# Side-chain swaps in a minibinder against a GUN4-like protein

A loop tryptophan, set among three phenylalanines, marks the site examined here on a GUN4-like domain-containing protein from Cyanophyceae. The binder is a helical miniprotein of 78 residues.

Target sequence: MSLQREVELKSDAGMDYSKLRDLLKAGKWKEADEETARVMLAVANLEEESWLDNEHIDNFPCADLRTIDQLWVKYSNGRFGFSVQKRIYQGLGGTREYNREIWEKFGDKVGWREGGSWLSYIDITFEMKAPKGQLPCDCWGFWFFRNDFSFGSSLASRLVDCNL

Starting binder: SKLEFEIKRILRDVLMFMYEEGIDDEELIDKIEKVVKKGVNEDMEYIIERLEKIAKSPQLKKLVKKLKEVYEEWKKNQ

All structures and outcomes below are computed predictions, and none has been checked by experiment. Each variant is compared with the parent sequence, meaning the best design so far, and its swaps are carried forward only where stated.

## F5K and D13S

In binder helix 1, Phe5 rests against target Leu41, while Asp13 contacts target Ser120 and hydrogen-bonds to the Tyr121 backbone. Predicted affinity falls when both are replaced. Lys5 gains a salt bridge to target Glu47, but Ser13 only grazes Tyr121. The new ion pair apparently cannot repay the lost packing and hydrogen bonding.

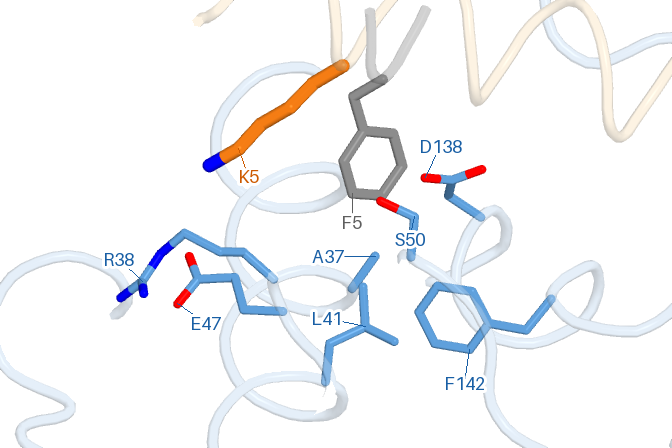
The F5K swap, with the old side chain gray, the new one orange, and target residues including Leu41 and Glu47 blue. In every panel, a dashed line is a polar contact in that particular model; some don't hold up in repeat predictions, and the text doesn't count them.

## R12N and D30P

Binder Arg12 pairs with target Asp138, hydrogen-bonds to the Gly141 backbone and lies against Phe142. Binder Asp30, in helix 2, pairs with target Arg146. The variant shows a fall in predicted affinity. Asn12 keeps the backbone bond and the Phe142 contact, but both salt bridges disappear. Either loss could be responsible, and proline may also strain the helix.

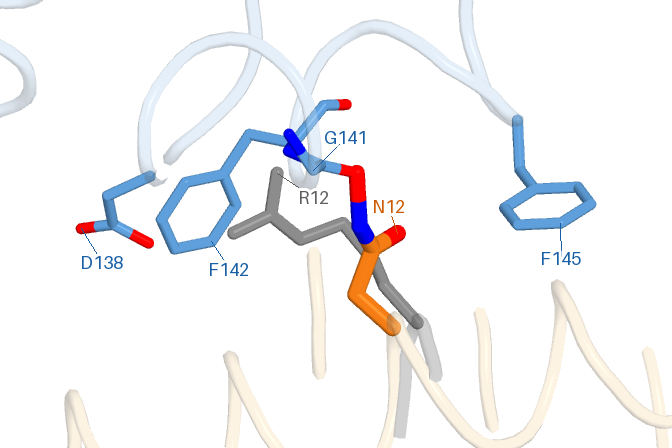
R12N beside target Asp138, Gly141 and Phe142.

## V36N

Val36 of binder helix 2 sits against target Phe145. With asparagine here, predicted affinity is essentially unchanged, and the parent sequence stays. Asn36 only brushes target Glu49, Ser50 and Trp51, while one backbone hydrogen bond is gained and another lost nearby. The valine contact therefore seems dispensable.

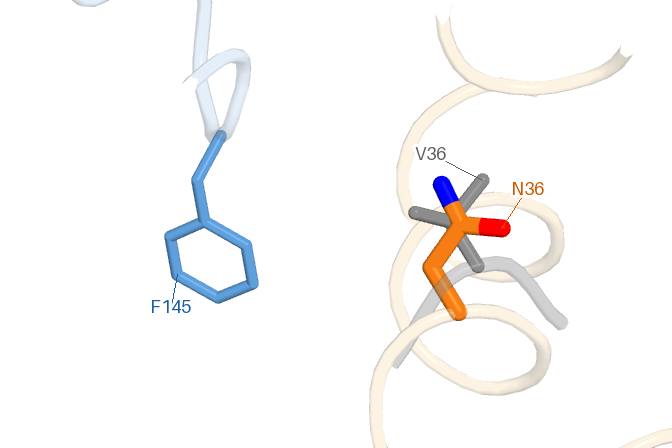
V36N with target Phe145.

## F17V

Binder Phe17 lies on target Trp118 and Ser120. Predicted affinity rises with valine, and this variant becomes the parent sequence. Val17 itself scarcely reaches Ser120, but binder Met16 gains target Phe149, and binder Arg12 bonds to the target Ser50 backbone. Binder Glu20 trades its salt bridge with target Arg100 for contact with Ser117. Removing the bulky ring may let helix 1 settle more favorably.

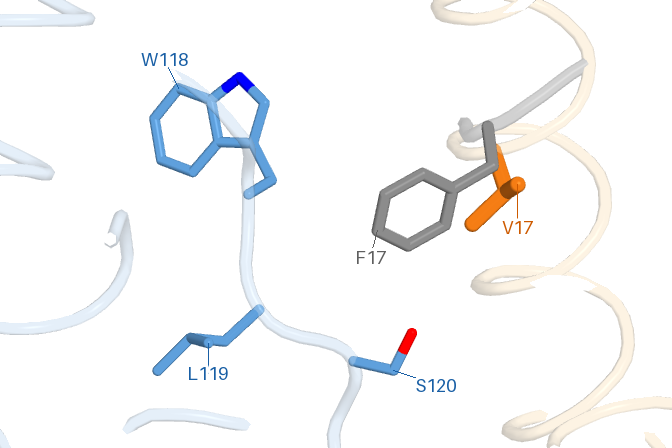
F17V near target Trp118 and Ser120.

## Y19N and Q59T

Binder Tyr19 nestles among target Phe144, Asn147 and Phe149, and Gln59, in binder helix 4, hydrogen-bonds to the target Trp118 backbone. Predicted affinity falls sharply. Asn19 hardly reaches Phe144, and Thr59 has no stable partner. Both replacements are probably too short, though their effects cannot be separated.

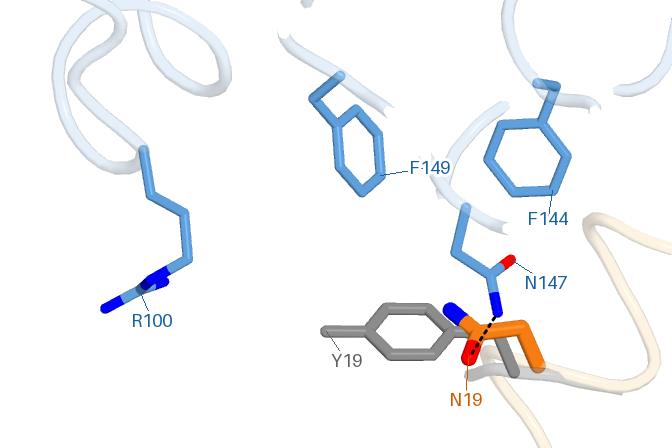
Y19N with target Phe144, Asn147 and Phe149.

## I29D and D30Y

Both binder residues engage target Arg146, Ile29 through packing and Asp30 through a salt bridge. A large fall in predicted affinity follows. Neither new side chain holds a target contact, which suggests that moving the carboxylate one position along the helix turns it away from the arginine.

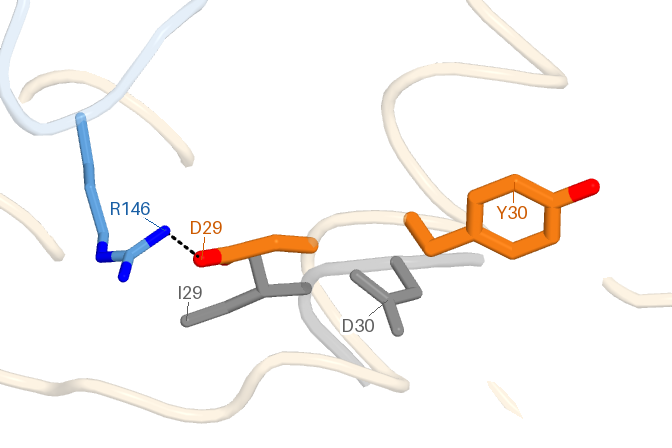
I29D and D30Y with target Arg146.

## M16A

Binder Met16 reaches three target rings, Trp118, Phe144 and Phe149. With alanine alone swapped in, predicted affinity falls steeply. The binder shifts on the target, leaving Ala16 against Phe144 and Phe145. A long, flexible hydrophobic chain likely fills this aromatic cluster in a way that a methyl group cannot.

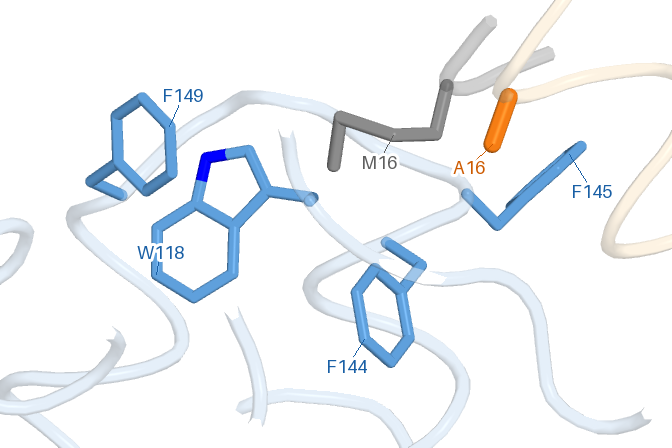
M16A among target Trp118, Phe144, Phe145 and Phe149.

## E33K

Binder Glu33 lies along target Phe145 and Arg146, holding the latter by both a salt bridge and a backbone hydrogen bond. Reversing the charge makes predicted affinity fall markedly. Lys33 retains only a glancing contact with Phe145. It cannot pair with the arginine and may be repelled by it.

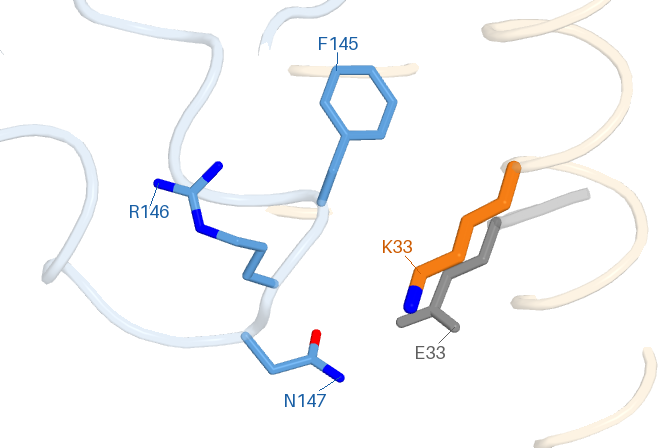
E33K beside target Phe145 and Arg146.

## R9V

Binder Arg9 bridges two target carboxylates, Glu34 and Asp138, and leans on Tyr121. Predicted affinity falls far below that of the parent sequence. The variant cannot be placed reliably on the target, so its contacts are unknown. Loss of the double salt bridge is a plausible cause, since valine offers neither charge nor reach.

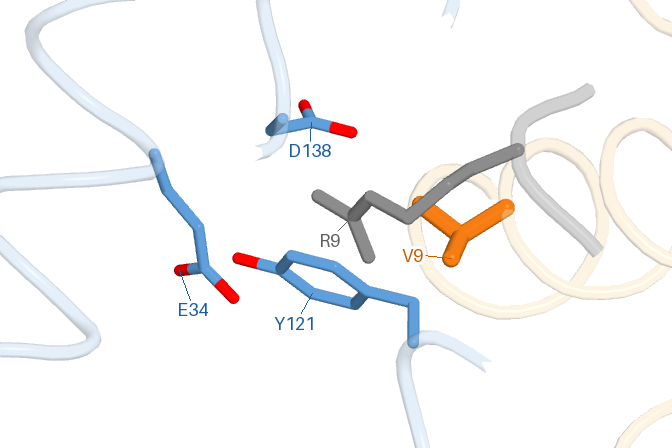
R9V with target Glu34, Tyr121 and Asp138.

## E20W and V36L

Binder Glu20 touches target Ser117 and hydrogen-bonds to the Trp118 backbone, while binder Val36 meets target Phe145. The pair of swaps brings a steep fall in predicted affinity. Trp20 lies against Trp118 without the hydrogen bond, Leu36 keeps Phe145, and binder Phe5, Lys8 and Leu15 each lose a contact. The added bulk may unseat helix 1, although neither swap is tested alone.

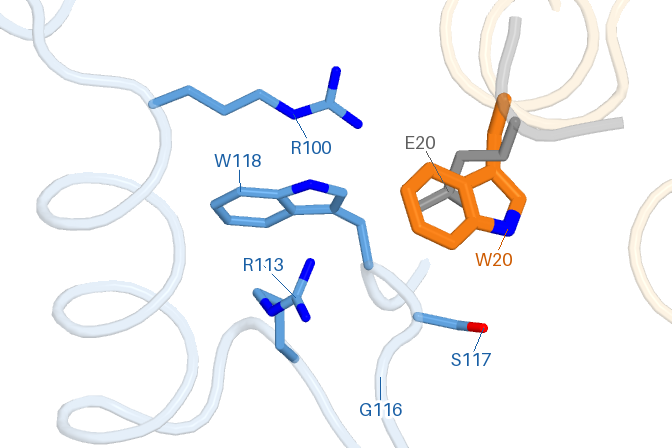
E20W near target Arg100, Ser117 and Trp118.

## R12L

In the parent sequence, binder Arg12 bonds to the backbones of target Ser50 and Gly141 and pairs with Asp138. Predicted affinity falls heavily with leucine. Leu12 fits against target Gly141 and Phe142 but makes none of the polar links. Because the Asn12 variant keeps one backbone bond and suffers less, hydrogen bonding appears to matter here.

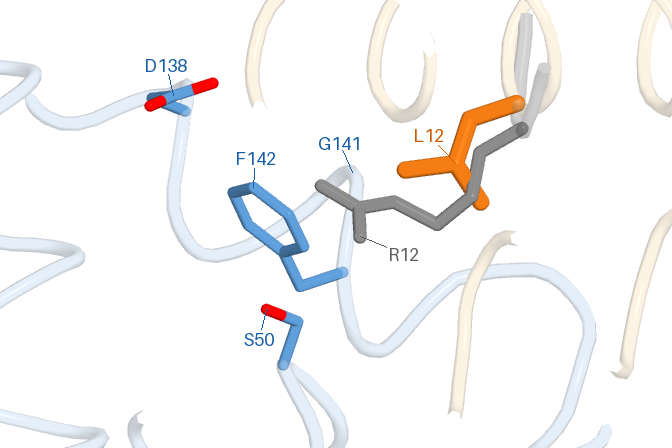
R12L with target Ser50, Asp138, Gly141 and Phe142.

## Q59R and K66H

In binder helix 4, Gln59 bonds to the target Trp118 backbone, and Lys66 only skims target Ile122. Predicted affinity rises, so both swaps join F17V in the parent sequence. Arg59 preserves the backbone bond, and His66 now rests on Ile122. That closer packing may help, but the gain cannot be assigned to either swap.

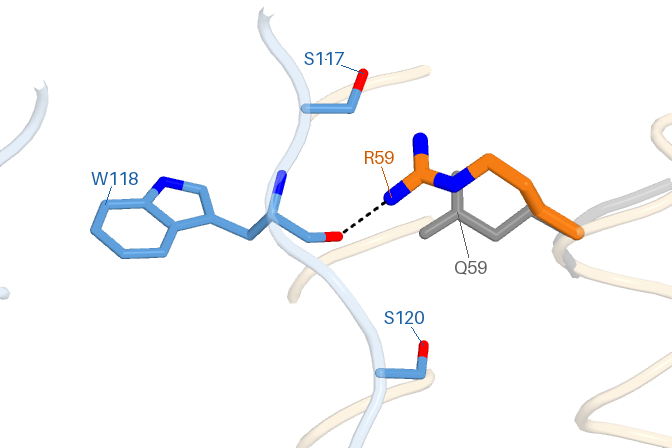
Q59R beside target Ser117, Trp118 and Ser120.

## Y19D and D30S

Binder Tyr19 contacts target Asn147 and Phe149, and binder Asp30 pairs with target Arg146. In this variant, predicted affinity falls. Asp19 makes only marginal contact with target Phe144 and Arg146, and Ser30 makes no lasting contact. The lost ring packing, the lost salt bridge or both could account for the result.

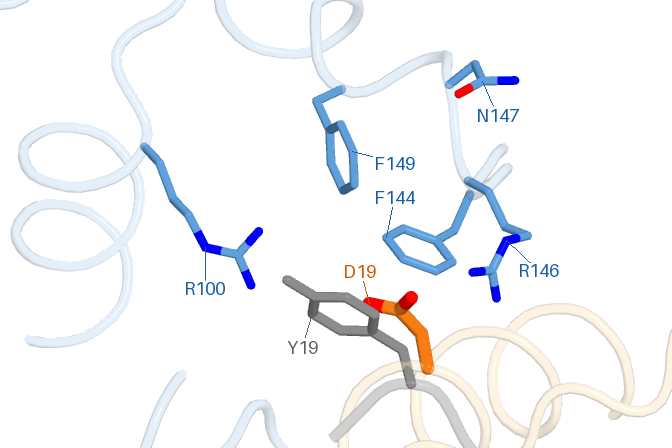
Y19D with target Phe144, Arg146, Asn147 and Phe149.

## L15G and E20L

Binder Leu15 presses on target Phe144, while binder Glu20 engages target Ser117 and the Trp118 backbone. Together the swaps make predicted affinity fall sharply. Gly15 just grazes target Phe145, and Leu20 finds no consistent partner. Beyond these losses of packing and hydrogen bonding, glycine may loosen helix 1.

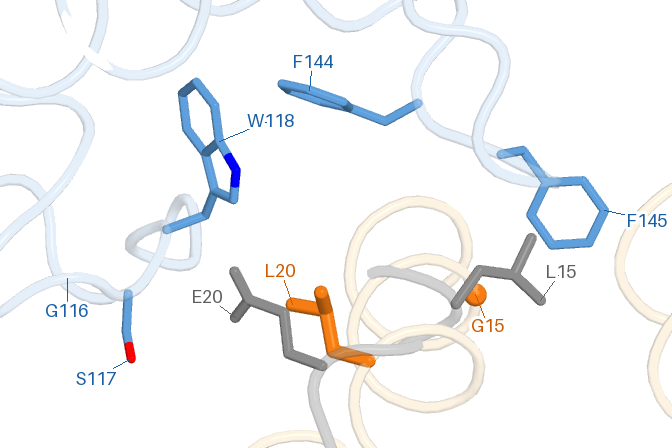
E20L and L15G with target Ser117, Trp118, Phe144 and Phe145.

## F5T and L63S

Binder Phe5 covers target Leu41 and Ser50, and Leu63, in binder helix 4, covers target Ser120 and Ile122. Predicted affinity falls with the smaller polar pair. Thr5 no longer holds the target, and Ser63 merely brushes Ser120. Reduced hydrophobic burial at one or both positions is the likely reason.

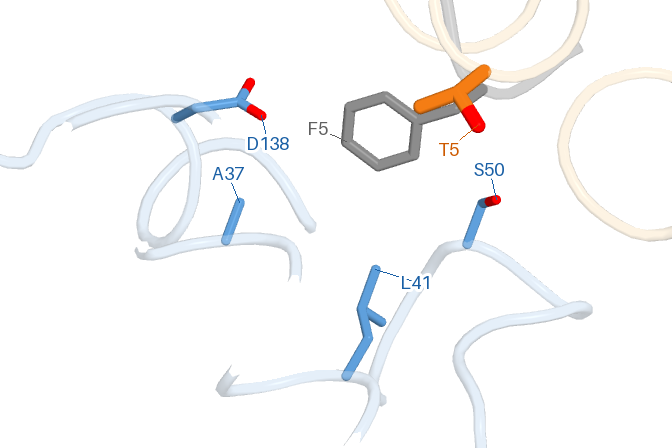
F5T near target Leu41 and Ser50.

## The resulting design

The best design carries F17V, Q59R and K66H. Its predicted affinity is far above that of the starting binder, and its interface is modelled with confidence.

Final sequence: SKLEFEIKRILRDVLMVMYEEGIDDEELIDKIEKVVKKGVNEDMEYIIERLEKIAKSPRLKKLVKHLKEVYEEWKKNQ

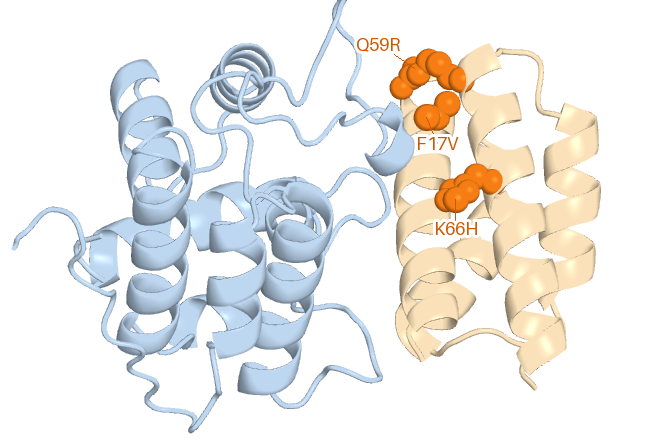
The final complex, with the target pale blue, the binder pale orange and side chains that differ from the start as orange spheres.

## What the target wants from a binder

The predictions favor a helix 1 that supplies both polar and hydrophobic anchors. Binder Arg9 pairs with target Glu34 and Asp138, binder Arg12 donates hydrogen bonds to the target backbone, and binder Met16 fills the space among target Trp118, Phe144 and Phe149. On helix 2, an acidic residue at position 33 suits target Arg146. Single swaps support all four preferences.

Paired swaps give less direct support for binder aromatics at positions 5 and 19, aliphatic chains at 15, 29 and 63, and carboxylates at 20 and 30. The predictions also favor valine over phenylalanine at 17, and Arg59 together with His66, while position 36 tolerates asparagine. They argue against shortening Met16, replacing Arg9 or Arg12 with a hydrophobic residue, and placing a positive charge at position 33, opposite target Arg146.